# An antibody Fv against citrate lyase acyl carrier protein

Target, citrate lyase acyl carrier protein from Leuconostoc mesenteroides subsp. cremoris: MEIKKTAIAGTLESSDVQIMLSKGTVGVEFDLVSDVAKQFADDIKSTIKETLGLYGIENAVVKVVDKGALDMVIKARTLTAIQRALDAVDQPNWEVL

Starting Fv: VH: QVQLVQSGAEVKKPGASVKVSCKASGYTFTDYLINWVRQATGQGLEWMGWINPKNGHTGYAQKFQGRVTMTRNTSISTAYMELSSLRSEDTAVYYCARQDPEEYISEDDYWGQGTTVTVSS VL: QSVLTQPPSVSAAPGQKVTISCSGSSSNIGRFVVSWYQQLPGTAPKLLIYDNDDRPSGIPDRFSGSKSGTSATLGITGLQTGDEADYYCGTPPGSGIFFWVFGGGTKLTVL

Computed backbone of the complex, before any changes:
Amino acid sequence: MEIKKTAIAGTLESSDVQIMLSKGTVGVEFDLVSDVAKQFADDIKSTIKETLGLYGIENAVVKVVDKGALDMVIKARTLTAIQRALDAVDQPNWEVL
Amino acid sequence: QVQLVQSGAEVKKPGASVKVSCKASGYTFTDYLINWVRQATGQGLEWMGWINPKNGHTGYAQKFQGRVTMTRNTSISTAYMELSSLRSEDTAVYYCARQDPEEYISEDDYWGQGTTVTVSS
Amino acid sequence: QSVLTQPPSVSAAPGQKVTISCSGSSSNIGRFVVSWYQQLPGTAPKLLIYDNDDRPSGIPDRFSGSKSGTSATLGITGLQTGDEADYYCGTPPGSGIFFWVFGGGTKLTVL
């Protein structure tokens, strides 16, 4: 599937993450800012990339501002951003939940 | 129909403050961000910051950090931008613009008419 | 001072084509989407292009956008005297999601 528009999900509240998902051409590229130790950056990126993979999205630019979100929050916000970026909010995919 | 109507022109002396208003109508005010952008005469656009009316959170451009305060009154669907310690370089037209929090830039592009602020001694 | 560089002015005759460049870096245009705005004299800016190359409803297809590397280009074909305006590129910087930076602007004169 291909991203059709730039979409944003999540908030800047404590324990949340804000994700902006845009068109990309050279795989999945990240711009990450996190309030927690930078050693968790690979885990955050991996969770997002895995979630994109469930939708068959191979190319995206992902801007992330993490306020200490748990992995399940990161996945949930990524799913919402994907659905908004595909303009498919009314077509949930149960396999990813 | 979505509309952003700004307050009238202001003339200020150096060192004073100015507070520009932006009244929104035609949509749910708390569902969208408000951006503030200024433009000095014959100059380019300069982004100043955003406010989220739902919770009052803001993000300011580094240049204005410490001098700008963005607020809102949700009961009258109005956003405010206050700039303090005014200098002649702050003479500009100040615009508010709506931002969809779920889309970075959407094709639904709405701007206020602009407010001229003149800073002169 | 703008981190996005545009030529200060361009000109062309009616019916011709012009391009307006917007040069940035790997930390902005090289990674993030670009928008373009038209500002007619005495008016607020108007969105022309978003997500690099998408047009809002009501923008004619003689306006086009593209991006390559750290540079973006606005193309205008079939120039009309009503296209005489200032044109700005914009992109998010690398520091925040709703943050925004504009280019210095390009004045288009249609002669």

The site is built largely from the target's strands. Ile8, Met20, Val61 and Val65 offer hydrophobic surface, bordered by charged residues such as Lys5, Asp31, Lys63 and, on a helix, Arg84. CDR-H3 lies along Lys5 to Ile8, CDR-L3 reaches from Ile8 to Lys63, and CDR-H2 meets the loop carrying Leu12 and Glu13. CDR-L1 sits by Val61 and CDR-L2 by Thr6.

Binder residues are labelled VH or VL, and unlabelled residues are the target's. Numbering is sequential along each chain and follows no antibody scheme. All structures and binding effects here are computed with a model, not measured. Each step mutates the template, meaning the best design so far.

## CDR-H3 and the light-chain loops

Step 1 changes VH Glu102 to Tyr and VL Pro92 to Arg. The predicted effect on binding is strongly detrimental. In the template, VH Glu102 pairs its backbone with Ile8 and forms a salt bridge to Arg84, while VL Pro92 grazes Met20 and Lys63. The variant cannot be placed reliably on the target, so we can only suspect the lost acid or the new positive charge near Lys63.

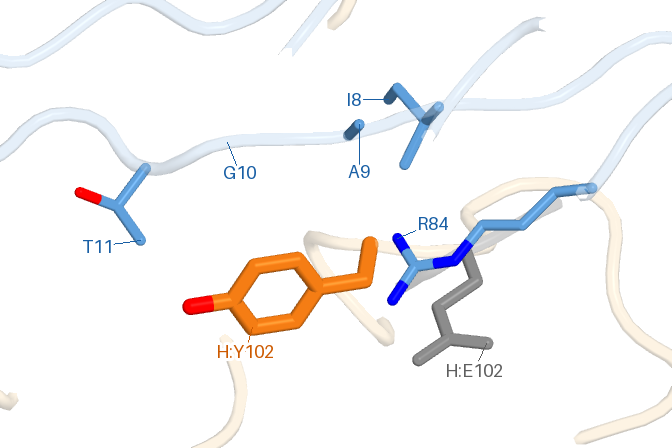
VH Glu102 to Tyr near Ile8 and Arg84, with the old side chain gray, the new one orange and target residues blue. Only one of the repeated predictions is pictured each time, with dashes for its possible hydrogen bonds; a bond that most other predictions lack is treated as absent in the text.

Step 2 takes VH Glu103 to Tyr and VL Gly94 to Glu. Should the binder carry both, its affinity is expected to rise sharply. VH Glu103 forms a salt bridge to Lys5; the tyrosine gives that up but lies against Lys5, Ala7 and Arg84. Aromatic rings suit the long aliphatic stems of basic residues, which may explain the gain, although neither mutation is tested alone. VL position 94 stays at the fringe of Asp31 and Lys63, and VL Arg31 gains a hydrogen bond to the Phe30 backbone. This variant becomes the template.

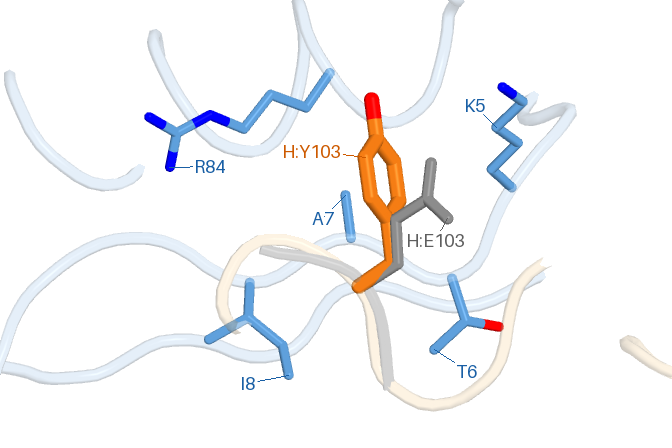
VH Glu103 to Tyr beside Lys5, Ala7 and Arg84.

Step 3 combines VH Glu102 to Tyr with VL Phe32 to Tyr. In predicted binding, the pair is inferior to the template. VH Tyr102 keeps the backbone bond to Ile8 and rests on Arg84, but cannot form the salt bridge. In CDR-L1, VL Tyr32 adds a hydrogen bond to Asp31, while elsewhere VL Asp51 loses its bonds to Thr6. The new contacts apparently do not repay the losses.

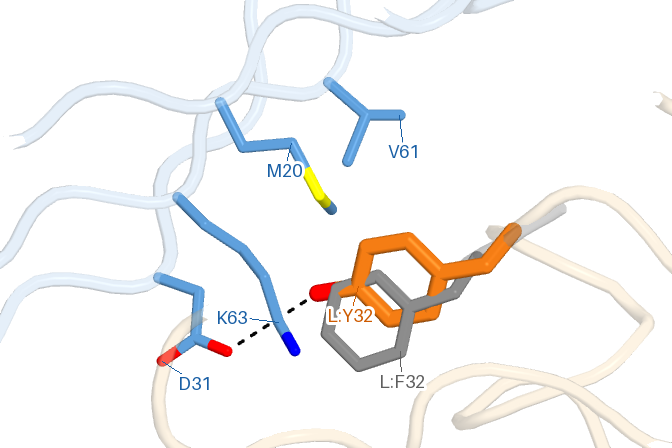
VL Phe32 to Tyr among Met20, Asp31, Val61 and Lys63.

Step 4 changes VL Phe32 to Leu and VL Glu94 to Ile. My read of the prediction is a probable loss in affinity. The phenyl ring spans Asp31, Val61 and Lys63, whereas leucine reaches only Lys63. VL Ile94 gains a backbone hydrogen bond to Lys63, but that may be too little to replace the ring's broad coverage.

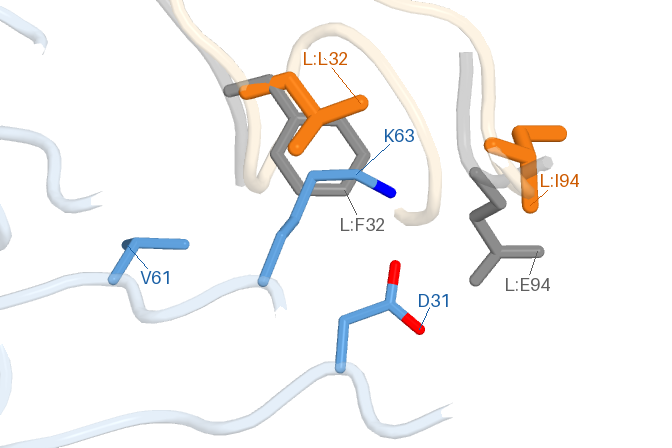
VL Phe32 to Leu and VL Glu94 to Ile, with Asp31, Val61 and Lys63.

## CDR-H2 and the CDR3 loops

Step 5 takes VH His57 to Lys and VL Gly96 to Thr. The model marks this variant as strongly affinity-lowering. Locally, both look attractive: the lysine forms a salt bridge to Glu13, and the threonine backbone bonds to Lys63. However, VH Tyr104 loses its packing against Thr6, and VL Phe32 against Val61, suggesting that the local gains come with a poorer overall fit.

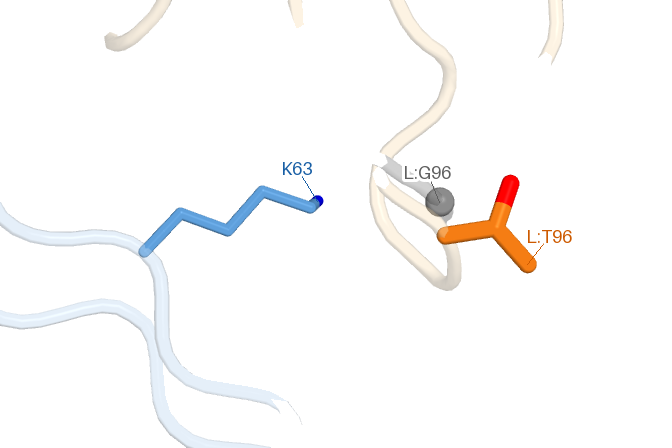
VL Gly96 to Thr next to Lys63.

Step 6 pairs VL Ser95 to Gly with VL Gly96 to Thr. According to the model, this likely enhances binding. Both old residues only brush Lys63. Now the VL Gly95 backbone bonds to Asp31 and the VL Thr96 backbone to Lys63, while VL Pro92 settles against Lys63 and VL Phe98 against Gln18. Glycine allows unusual backbone angles, so it may help the loop accommodate the neighbouring threonine. Both mutations enter the template.

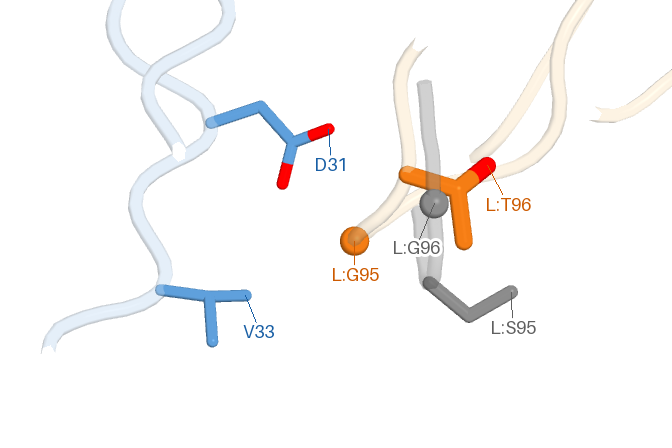
VL Ser95 to Gly and VL Gly96 to Thr near Asp31 and Val33.

Step 7 changes VH Gln99 to Arg and VL Trp100 to Tyr. The computed effect on binding is severely unfavorable. Neither original residue touches the target consistently, and the variant yields no trustworthy pose. Disturbed support for the CDR3 loops is possible, but there are no contacts to confirm it.

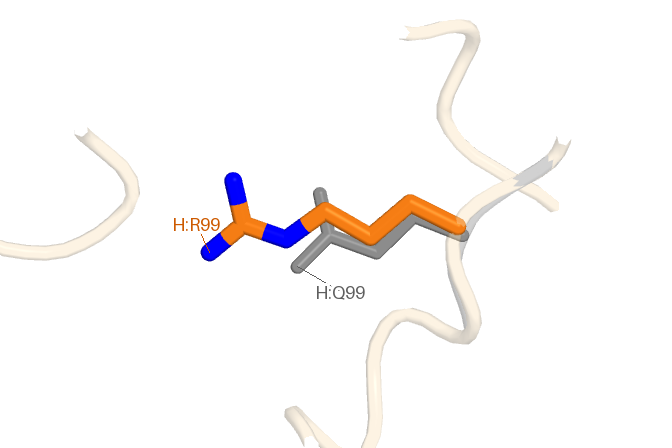
VH Gln99 to Arg, with the old binder superimposed on the new pose.

Step 8 takes VH His57 to Lys and VL Trp100 to Val. With these in place, affinity is predicted to rise. This time VH Lys57 merely skims Glu13, as the histidine does, and VL position 100 still makes no steady contact. Elsewhere, VH Tyr104 gains a backbone-to-backbone bond with Thr6. The smaller valine may let the loops settle differently, though the mutated residues' own contacts do not explain the gain. Both are carried forward.

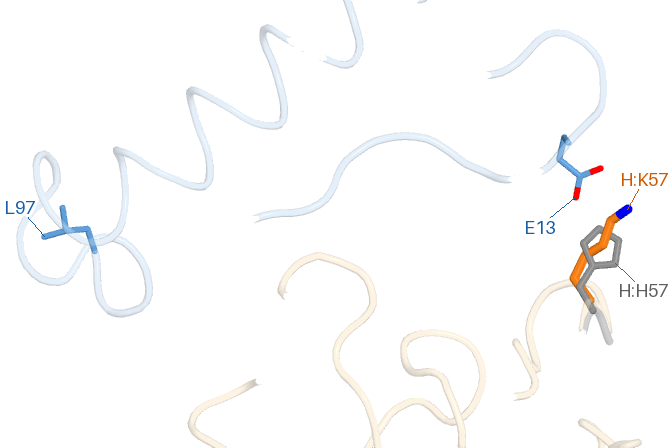
VH His57 to Lys with the target's Glu13 and Leu97.

Step 9 returns VL Glu94 to Gly and VL Thr96 to Gly. As modelled, this makes the binder inferior to the template. VL position 94 remains peripheral, but VL position 96 loses its backbone bond to Lys63. Although VL Gly95 picks up such a bond, VL Ile97 loses its hold on Ile8, Gln18 and Ile19. A run of glycines is plausibly too flexible to keep that isoleucine seated.

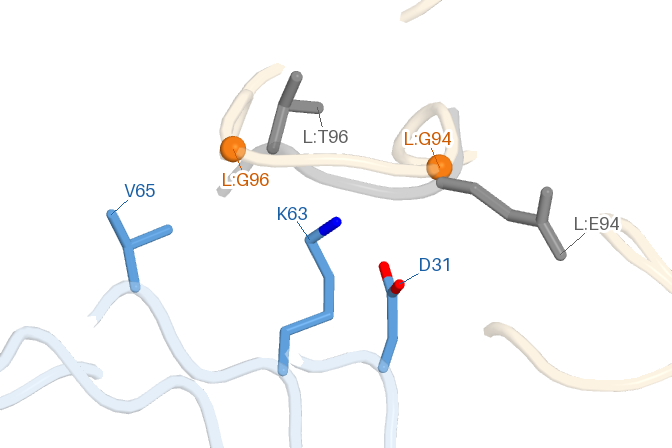
VL Glu94 to Gly and VL Thr96 to Gly near Asp31, Lys63 and Val65.

## The margins of the interface

Step 10 changes VH Gln99 to Ile and VH Pro101 to Ala. I read the prediction as a large loss in affinity. Before and after, VH position 99 has no steady contact and VH position 101 only grazes Ile8. Yet VH Trp50 loses Leu12, VL Ile97 loses Ile8, and VL Thr96 loses its bond to Lys63. Proline restricts the backbone, so a change in CDR-H3 shape may be spreading across the interface.

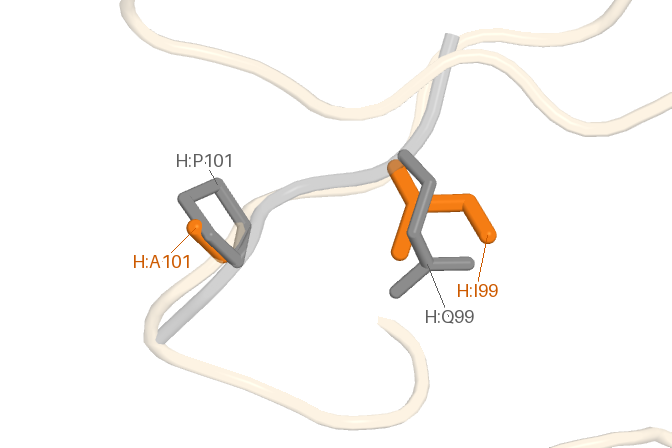
VH Gln99 to Ile and VH Pro101 to Ala.

Step 11 takes VL Asn52 to His and VL Glu94 to Gly. The variant is computed to be affinity-lowering. VL position 52, in CDR-L2, has no stable contact in either form, and VL position 94 stays marginal, so the contacts leave the result unexplained. Notice, though, that step 9 also removes this glutamate, whose charge may suit nearby Lys63.

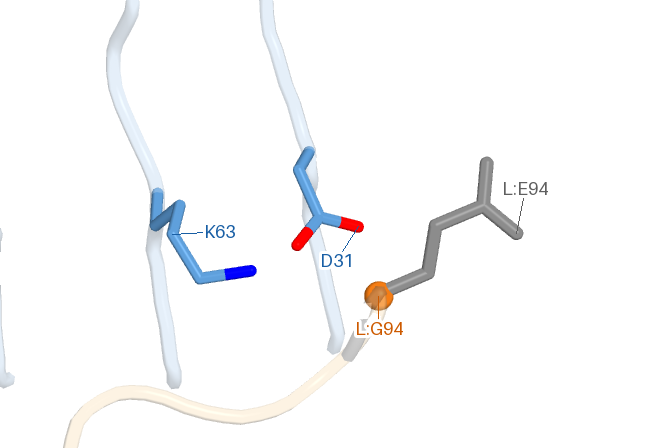
VL Glu94 to Gly beside Asp31 and Lys63.

## The strand surface and its polar border

Step 12 applies VH Glu102 to Tyr and VL Phe32 to Tyr to the current template. From what the model says, they likely diminish binding. VL Tyr32 keeps the phenylalanine's packing and bonds to Asp31, but the Arg84 salt bridge disappears again. VL Ile97 also loses Val65, and VL Phe98 loses Ile8. The missing salt bridge, shared with step 3, is a reasonable suspect, although the two tyrosines cannot be judged separately.

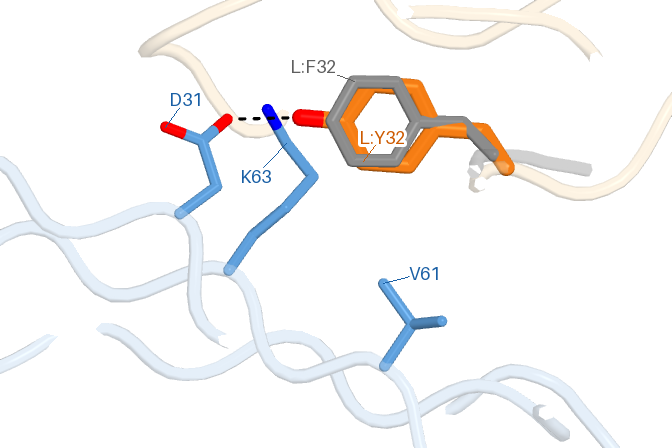
VL Phe32 to Tyr against Asp31, Val61 and Lys63.

Step 13 changes VH Gln99 to Arg and VL Phe98 to Asn. The predicted effect is detrimental to binding. The phenylalanine rests on Ile8, whereas the small, polar asparagine hardly reaches it. The arginine makes only glancing contact with Ile8, and VH Asn55 loses its hydrogen bond to Glu13. Poorer cover for hydrophobic Ile8 probably contributes.

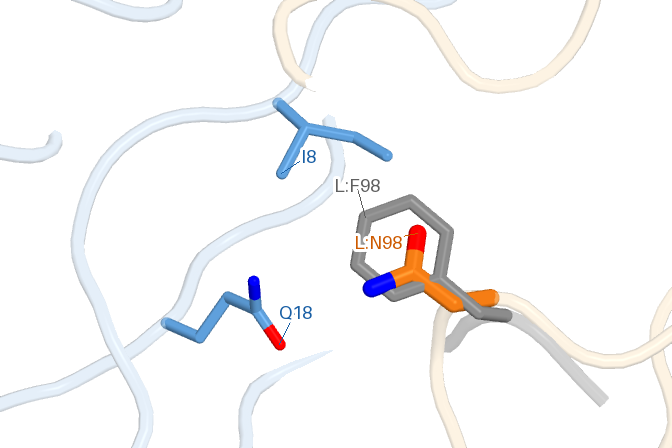
VL Phe98 to Asn near Ile8 and Gln18.

Step 14 takes VH Asn55 to Lys and VL Ile97 to Thr. Should the binder carry these, its modelled affinity falls slightly. The lysine loses the asparagine's hydrogen bond to Glu13 and, despite its opposite charge, forms no salt bridge. The threonine lets go of Ile8, Ile19 and Val65 but retains Gln18, Met20 and Lys63. Its isoleucine-like branching and a new hydrogen bond to Gln18 may soften the loss.

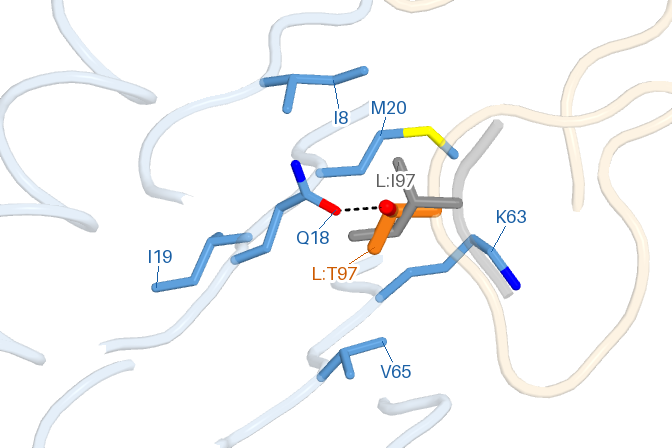
VL Ile97 to Thr among Ile8, Gln18, Ile19, Met20, Lys63 and Val65.

Step 15 combines VH Glu102 to Ser with VL Gly95 to Met. In predicted binding, the result is far inferior to the template. Serine preserves the backbone pairing with Ile8 but, like tyrosine, offers Arg84 no charge. Methionine loses the glycine's backbone bond to Asp31 and finds no firm packing in return. CDR-H2 contacts with Leu12 and Glu13 also go, so the whole Fv may sit less well.

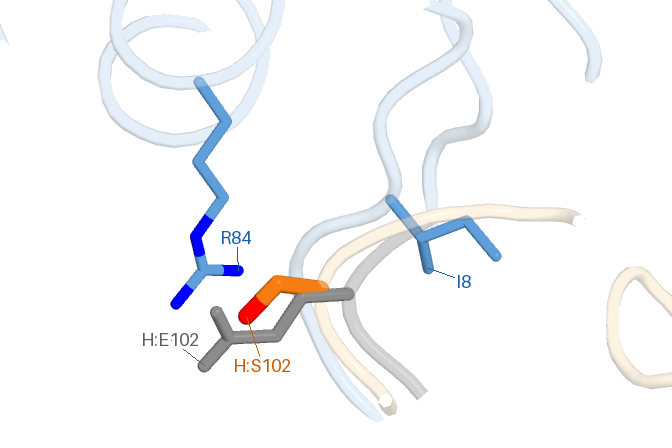
VH Glu102 to Ser with Ile8 and Arg84.

Step 16 changes VL Pro93 to Leu and VL Glu94 to Ser. My read of the model is a slight loss in affinity. Leucine keeps the proline's bond to Lys63, which uses only the backbone, and serine adds a hydrogen bond to Asp31. VL Ile97 no longer leans on Lys63, however. Reduced loop rigidity or the missing negative charge could account for the small cost.

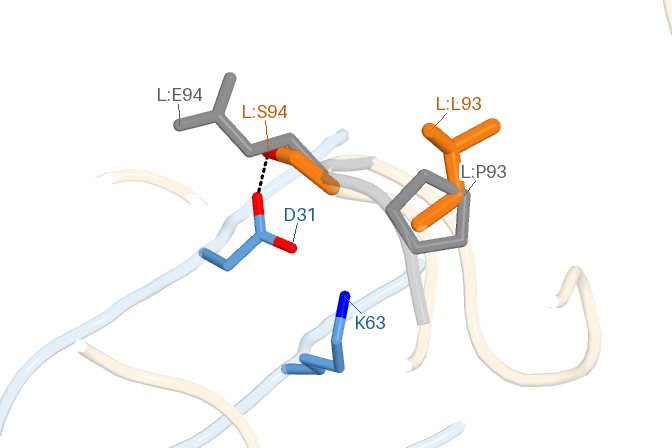
VL Pro93 to Leu and VL Glu94 to Ser beside Asp31 and Lys63.

Step 17 takes VL Ile97 to Tyr and VL Phe98 to Thr. The model classes this variant as affinity-lowering. Isoleucine fits closely among Ile8, Gln18, Ile19, Met20, Lys63 and Val65, while the larger tyrosine only skims that surface. Threonine loses the phenylalanine's contact with Ile8. CDR-L2 gains contacts with Lys5, but these apparently cannot replace well-fitted hydrophobic packing.

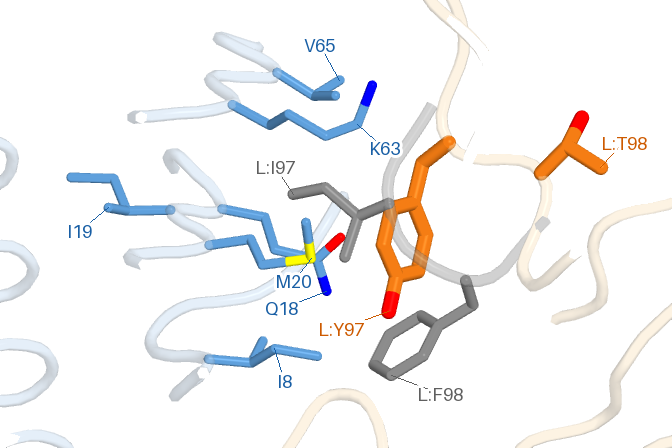
VL Ile97 to Tyr and VL Phe98 to Thr over Ile8, Gln18, Met20, Lys63 and Val65.

## What this target wants

The best design is the template from step 8, predicted to bind far better than the start. It carries VH Lys57 and VH Tyr103, together with VL Glu94, VL Gly95, VL Thr96 and VL Val100.

Final Fv: VH: QVQLVQSGAEVKKPGASVKVSCKASGYTFTDYLINWVRQATGQGLEWMGWINPKNGKTGYAQKFQGRVTMTRNTSISTAYMELSSLRSEDTAVYYCARQDPEYYISEDDYWGQGTTVTVSS VL: QSVLTQPPSVSAAPGQKVTISCSGSSSNIGRFVVSWYQQLPGTAPKLLIYDNDDRPSGIPDRFSGSKSGTSATLGITGLQTGDEADYYCGTPPEGTIFFVVFGGGTKLTVL

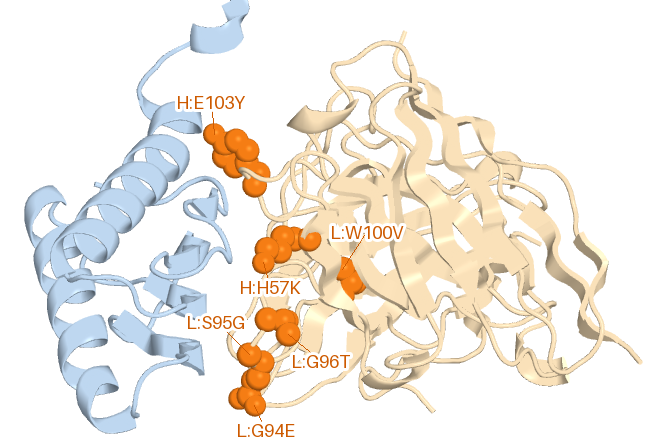
The final complex, with the target pale blue, the binder pale orange and side chains that differ from the start as orange spheres.

The predictions favor close hydrophobic cover of the strands: a branched aliphatic residue at VL position 97, with phenyl rings at VL position 98 over Ile8 and VL position 32 over Val61 and Lys63. In CDR-H3, they favor an acid at VH position 102 for Arg84 and an aromatic at VH position 103 across Lys5, Ala7 and Arg84. The backbones of VH Glu102 and VH Tyr104 pair with Ile8 and Thr6.

Around Asp31 and Lys63, the preferred CDR-L3 hydrogen-bonds through its backbone, with flexible VL Gly95 between VL Glu94 and VL Thr96. At the edges, VH Trp50 covers Leu12, while polar VH Asn55 and VL Asp51 bond to Glu13 and Thr6.

The predictions disfavor variants that remove the acid facing Arg84, put polar residues on the hydrophobic patch, fill CDR-L3 with glycines, or replace VH Gln99 and VH Pro101, little as those two touch the target. Because every step changes two residues, each single-position preference remains an inference.